Researcher: The binder covers a stretch of sheet and its neighbouring loops and helices on a phosphotransferase system IIB component from Bacillota.

The target sequence is: MRQSVGQIVQAVGGKENIIAATHCVTRLRFALKDEGKVDKEALENIDIVKGSFSVNGQFQVVIGQGLVDKVYNEMVEMTGIGRATKQDIKDAAEKN

The starting minibinder is: SKKEEKRARIKARLYKLFDEVINLVVKTRRKRRAVRAAAKAGKDEAKVAKKSKKLKKLAEKLIKLMDKLDDGEEDVDKDEEELEELEKEVKEL

In silico complex, binder last:
Amino acid sequence: MRQSVGQIVQAVGGKENIIAATHCVTRLRFALKDEGKVDKEALENIDIVKGSFSVNGQFQVVIGQGLVDKVYNEMVEMTGIGRATKQDIKDAAEKN
Amino acid sequence: SKKEEKRARIKARLYKLFDEVINLVVKTRRKRRAVRAAAKAGKDEAKVAKKSKKLKKLAEKLIKLMDKLDDGEEDVDKDEEELEELEKEVKEL
């Protein structure tokens, strides 16, 4: 788990590229500084990642039910980026 | 209320359809990799790539609808019509 989460953080451009992050039932949701730094091929090769999509000003990574909460918790612990709400992500995406 | 019950039923149908589409995205990606590895046949790879692109666009539409329903900002009847259209698109794949 921890190695795969580190790979996700790196594939979205590193913690410095993450403005804010949250999750829903099936997906991680990122507000990123520069989506051009995303390596989608690397994401697709991570075992827990099913896909990724840029939707509604958010970069979303599909993990699947049952794992996404654990993945998010590990990412927050690893990067120190703080927990965010869905509104926080919307606000961050609109400012950037 | 009846609107809230209908919204819950639509949400359940939508999440089920999204799971189906995501599983197809994964399966098609695996098939595309296998076709590339085995033969590098341009016509076969192009056909699988076109299907992969169509599935990804469907997944994007589903995510947009899921976000609308999570925010509670849309007309339930309109959302149901959109879901029915997406269900038809999946059937035609």
């Amino acid at each position: 788990m921890r190695q795969s989460v580190g790979q996700i953080v790196q594939a979205v451009g590193g913690k410095e590229n993450i403005i804010a992050a949250t999750h829903c039932v099936t997906r991680l949701r990122f507000a990123l500084k520069d989506e051009g730094k995303v390596d989608k091929e690397a994401l697709e090769n991570i075992d827990i990642v099913k896909g990724s999509f840029s939707v509604n000003g958010q970069f979303q990574v599909v993990i699947g039910q049952g794992l996404v909460d654990k993945v998010y918790n590990e990412m927050v612990e690893m990067t120190g980026i703080g927990r965010a709400t869905k509104q926080d992500i919307k606000d961050a995406a609109e400012k950037n | 209320s009846k609107k809230e019950e209908k919204r819950a039923r639509i949400k359940a149908r939508l999440y089920k359809l999204f799971d189906e589409v995501i599983n197809l995205v994964v399966k098609t990606r695996r098939k595309r990799r296998a076709v590339r590895a085995a033969a590098k046949a341009g016509k076969d790879e192009a056909k699988v790539a076109k299907k992969s692109k169509k599935l990804k666009k469907l997944a994007e539409k589903l995510i947009k609808l899921m976000d609308k329903l999570d925010d509670g900002e849309e007309d339930v009847d309109k959302d149901e019509e959109e879901l029915e259209e997406l269900e038809k698109e999946v059937k035609e794949l």

Modeller: Its first two helices lie across that surface. Every structure and binding outcome here is computed, not measured.

Researcher: The first candidate is I22Q/E60L/M66L. Binder I22 rests on target K50, F53 and V62, binder E60 on target F53 and V55, and binder M66 grazes target T26 and R27. What is the expected outcome?

Modeller: Probably much weaker binding than the start, with no reliable placement. Polar glutamine may suit that greasy patch poorly, though no substitution is isolated.

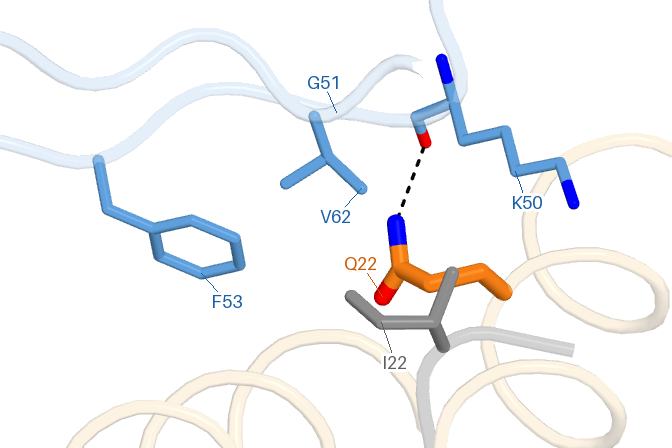
I22Q beside target K50, F53 and V62, with the old side chain gray, the new orange and target residues blue. Only one of the repeated predictions is pictured each time, with dashes for its possible hydrogen bonds; the text goes by what most predictions agree on, which may be fewer bonds.

Researcher: Consider V26S/R33Y/E73Y. Binder V26 leans on target K50, binder R33 hydrogen-bonds to target N45, and binder E73 has no steady partner. Does this raise, lower or preserve predicted binding?

Modeller: Roughly preserves it, so the start remains the current lead. Serine only brushes target K50, neither tyrosine holds a contact, and binder R29 gains a hydrogen bond to target E44's backbone. The lost contacts seem dispensable.

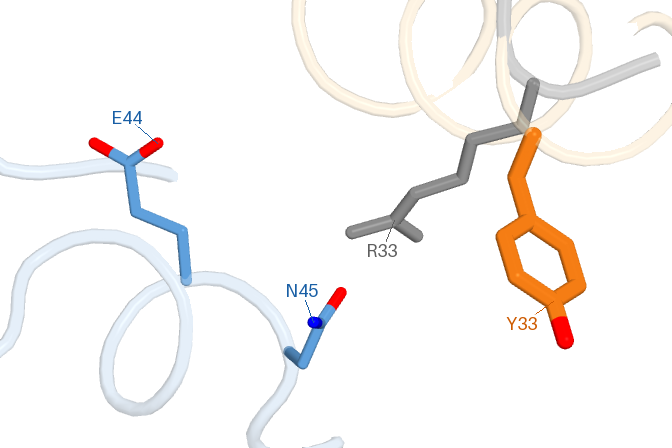
R33Y beside target E44 and N45.

Researcher: In F18N/I63T/D67N/D71S, binder F18 touches target V62, and binder I63 target R27, F53 and V55. Binder D67 forms salt bridges with target R27 and R29 and hydrogen bonds with target N56 and Q60; binder D71 pairs with target K90. Upgrade or downgrade?

Modeller: A large predicted downgrade, without a dependable binding mode. Losing nonpolar packing and complementary charge together probably explains it.

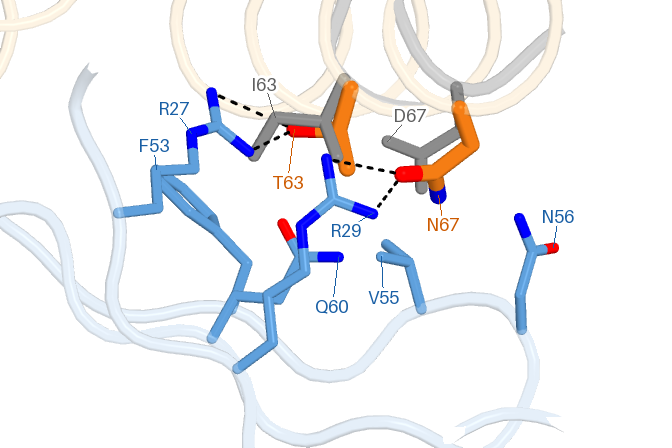
D67N and I63T beside target R27, R29, F53 and V55.

Researcher: What is expected of I22M/L93V? Binder I22 sits on target K50, F53 and V62; binder L93 makes no lasting contact.

Modeller: Probably improved binding, and this becomes the current lead. Methionine keeps the same partners, while valine stays off the target. A flexible nonpolar chain may fit better, though the contacts don't show why.

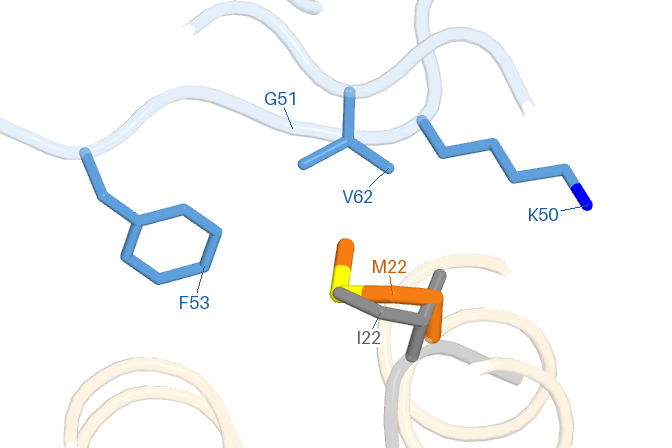
I22M beside target K50, F53 and V62.

Researcher: Consider D19E/E73K. Binder D19 forms a salt bridge with target K50, and binder E73 is unengaged. Which way does binding move?

Modeller: Hardly at all in the prediction, so the lead stays. Neither new residue holds a contact, suggesting that bridge contributes little.

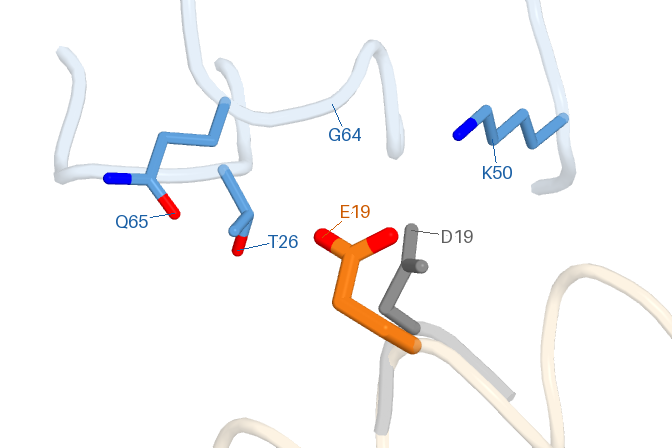
D19E beside target K50 and Q65.

Researcher: Is V26E/D67S an upgrade or a downgrade? Binder V26 touches target K50, and binder D67 engages target R27, R29, N56 and Q60.

Modeller: A steep predicted downgrade, with no trustworthy placement. Serine cannot balance the arginines' charge, a likely cause, although the added glutamate may also hurt.

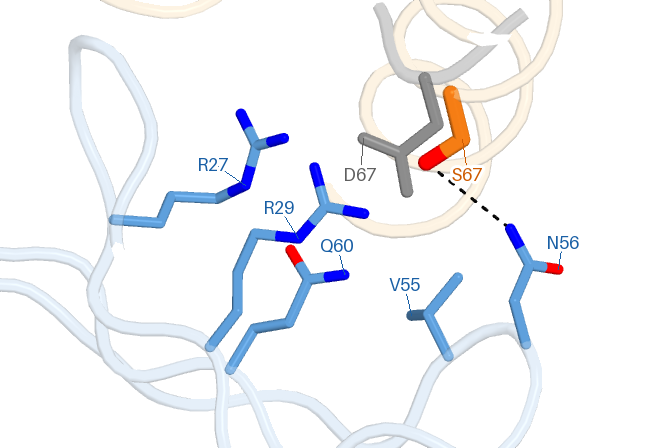
D67S beside target R27, R29, N56 and Q60.

Researcher: What about D19W/M22F/N23E/R33Q? Binder D19 and N23 bond with target K50, binder M22 lies on target K50, F53 and V62, and binder R33 bonds with target N45.

Modeller: Probably diminished binding. Tryptophan covers target T26, V62, G64 and Q65, and phenylalanine keeps methionine's partners, but glutamate disengages and glutamine only skims target N45. The added bulk apparently fails to repay the lost polar bonds.

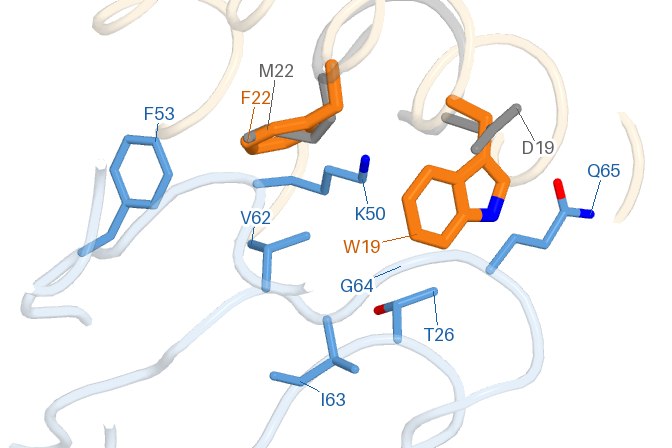
M22F and D19W beside target T26, K50, F53 and V62.

Researcher: Consider R30K/I63A. Binder R30 has no steady partner, while binder I63 nestles against target R27, F53 and V55. Is binding raised, lowered or preserved?

Modeller: Lowered, by prediction. Lysine stays free and alanine reaches only target F53. Binder M22 and A59 lose that ring as binder F18 and E60 settle onto it, so the smaller side chain probably disturbs the surrounding fit.

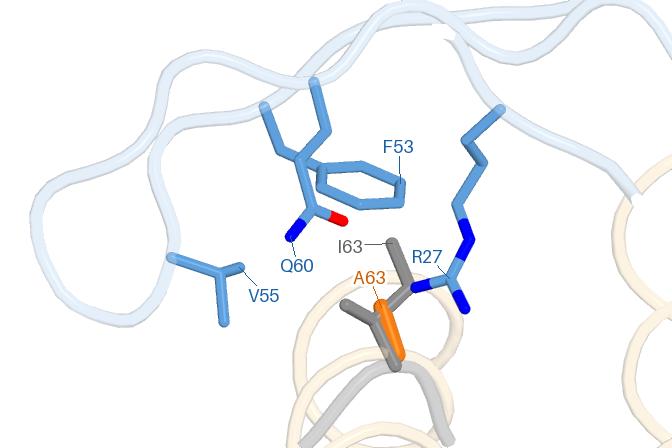
I63A beside target R27, F53 and V55.

Researcher: In R33A/K56Q/A59V/D70S, binder R33 bonds with target N45, binder K56 pairs with target E44, binder A59 touches target F53, and binder D70 bridges target R29 and K86. Upgrade or downgrade?

Modeller: A predicted downgrade. Alanine loses contact, glutamine and valine lie on target F53, and serine hydrogen-bonds to target K86. Lost charge pairing or crowding at the ring could be responsible.

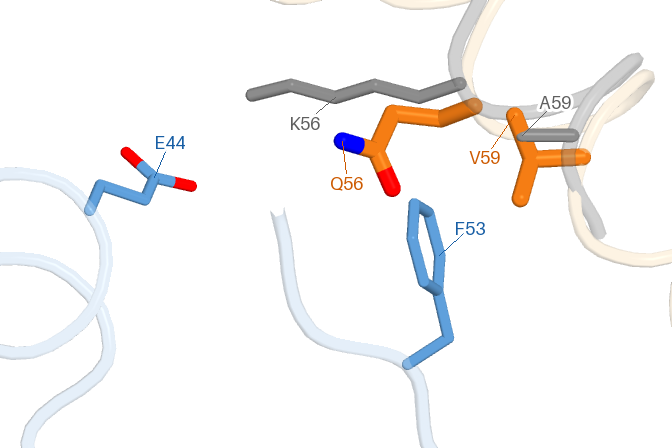
K56Q and A59V beside target E44 and F53.

Researcher: What is expected of V35L/E60I/L86I? In the current lead, binder E60 just brushes target F53, S54 and V55; the other two have no steady contacts.

Modeller: Probably improved binding, and all three carry forward. Only binder I60 engages, packing against target F53 and V55, while binder K56 trades its bridge to target E44 for contact with target F53. Better nonpolar coverage is the likely gain.

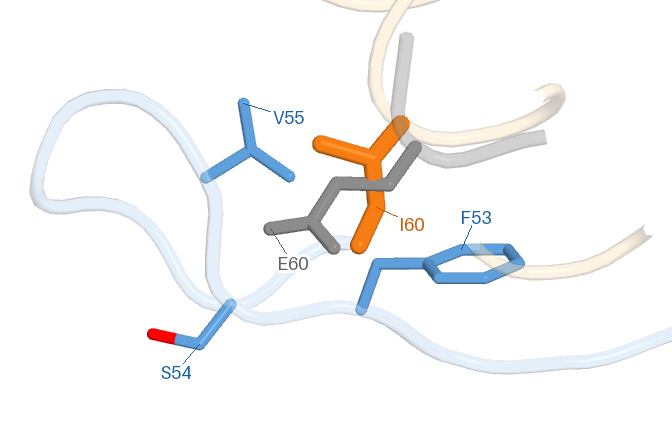
E60I beside target F53, S54 and V55.

Researcher: Consider R29K/R33Y. Binder R29 lies against target E44, pairs with its charge and hydrogen-bonds to target K50's backbone. Binder R33 bonds with target N45. What happens to binding?

Modeller: The prediction lowers it. Tyrosine keeps the bond to target N45, but lysine manages only a hydrogen bond to target E44's backbone. Since R33Y was tolerated earlier, losing arginine's broad, branched tip at binder position 29 seems the likelier cause.

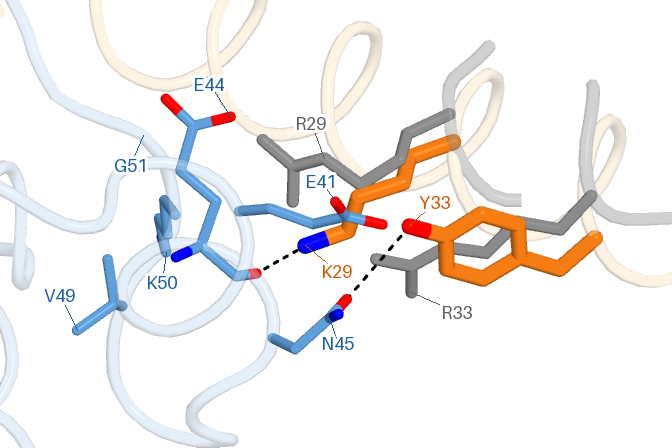
R29K and R33Y beside target E44, N45 and K50.

Researcher: Is D19E/M66E an upgrade or a downgrade? Binder D19 pairs with target K50, and binder M66 grazes target R27.

Modeller: Neither; a predicted sideways move, leaving the lead unchanged. Binder E19 merely skims target Q65. Binder E66 bridges to target R27 as binder D67 lets go of it, apparently just exchanging partners.

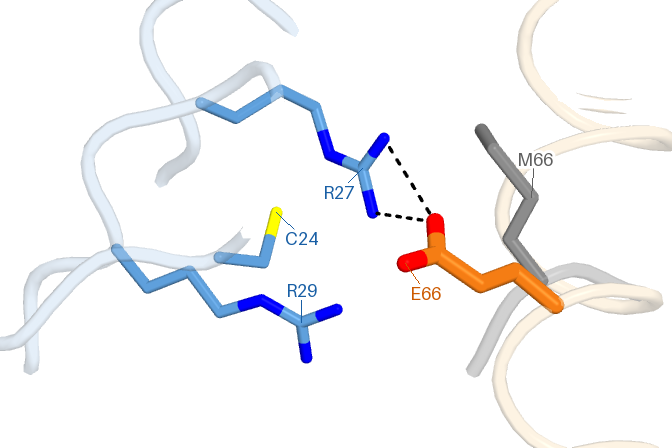
M66E beside target R27 and R29.

Researcher: What is expected of M22A/V25Y/R33S? Binder M22 covers target K50, F53 and V62, binder V25 brushes target K50, and binder R33 bonds with target N45.

Modeller: Probably greatly diminished binding. Tyrosine reaches target E44, G51 and F53, and serine and binder R30 form hydrogen bonds. But alanine scarcely meets the target, and binder R29 loses its packing and backbone bond. The new contacts apparently cannot replace those.

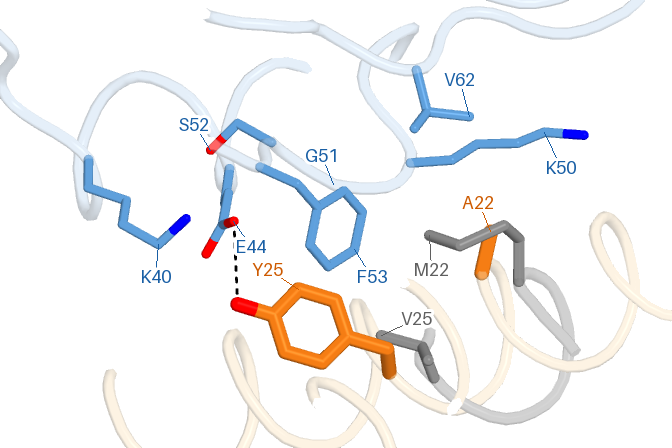
V25Y and M22A beside target E44, K50, F53 and V62.

Researcher: Consider L14A/D19E/K53R/E92A. Only binder D19 has a steady partner, target K50. Is binding raised, lowered or preserved?

Modeller: Raised in the prediction, making this the current lead. Binder E19 only grazes target K50, G64 and Q65, the others remain unengaged, and binder D70 loses its bridge to target K86. The contacts don't explain the gain.

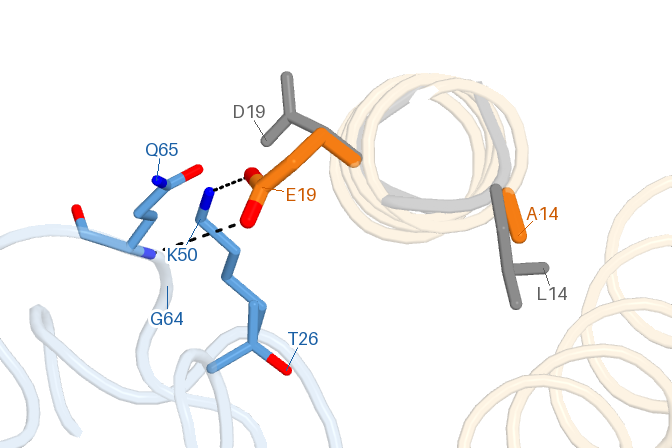
D19E and L14A, with target K50, G64 and Q65.

Researcher: In Y15I/R33K/I63V/D67W, binder Y15 rests on target V25 and T26, and binder R33 bonds with target N45. Binder I63 touches target R27, F53 and V55, and binder D67 engages target R27, R29 and N56. Upgrade or downgrade?

Modeller: A large predicted downgrade. Isoleucine and lysine make only glancing contact, valine loses target F53, and tryptophan lies on target N56 and Q58 without salt bridges. Thinner packing and unpaired arginines probably both count.

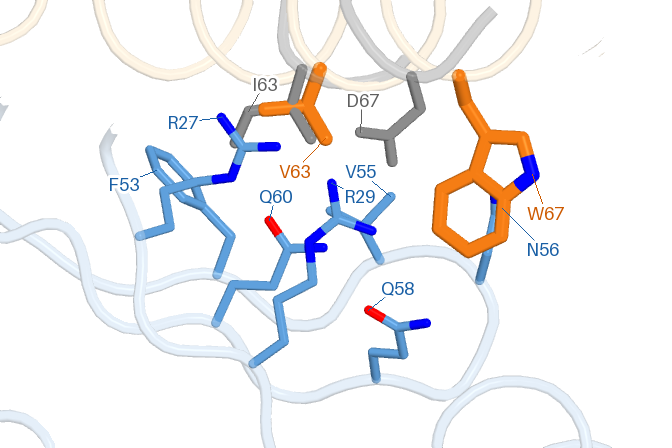
D67W and I63V beside target R27, R29, F53 and N56.

Researcher: What is expected of A39G/K51R? Neither binder A39, in a loop, nor binder K51, in the second helix, holds a target contact.

Modeller: Probably improved binding, so it takes the lead. Neither replacement engages the target. Glycine might ease the turn between helices, but the contacts offer no explanation.

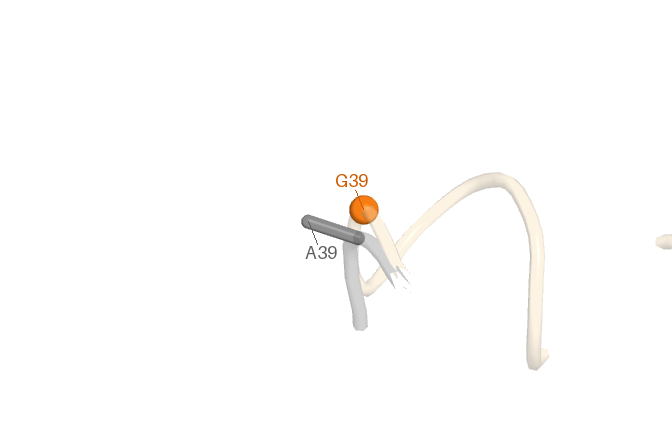
A39G, with no target residue close enough to draw.

Researcher: Which design is best overall?

Modeller: That one, with far better predicted binding than the start and a confidently modelled interface. It carries L14A/D19E/I22M/V35L/A39G/K51R/K53R/E60I/L86I/E92A/L93V.

Its sequence is: SKKEEKRARIKARAYKLFEEVMNLVVKTRRKRRALRAAGKAGKDEAKVAKRSRKLKKLAIKLIKLMDKLDDGEEDVDKDEEELEEIEKEVKAV

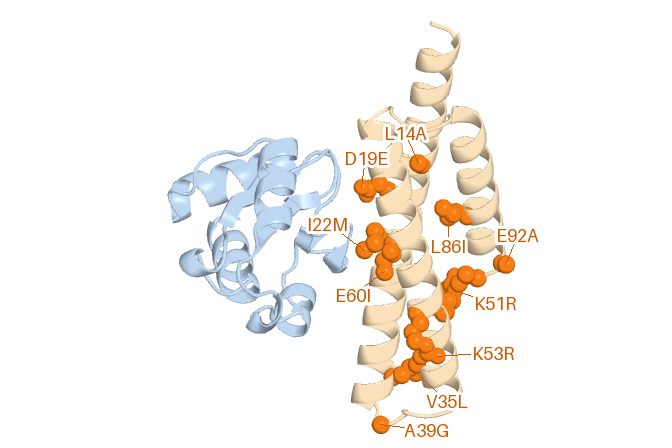
The final complex, with the target pale blue, the binder pale orange and changed side chains as orange spheres.

Researcher: So what does this target want from a binder?

Modeller: The predictions favor substantial nonpolar side chains over target F53, V55 and V62: methionine at binder position 22 and isoleucines at 60 and 63. Binder Y15 and F18 extend that coverage toward target V25, T26 and R27.

They also favor aspartate at binder position 67, facing target R27 and R29, and arginine at binder position 29, reaching target E44 and the backbone of target K50. Binder D71 adds bridges to target K86 and K90. Binder positions 19 and 33 seem more forgiving.

Most substitutions come in groups, so individual credit is inferred. Still, the predictions argue against alanine or polar residues at binder positions 22 and 63, against removing the charge at 67, and against giving up these central contacts for new ones at the rim.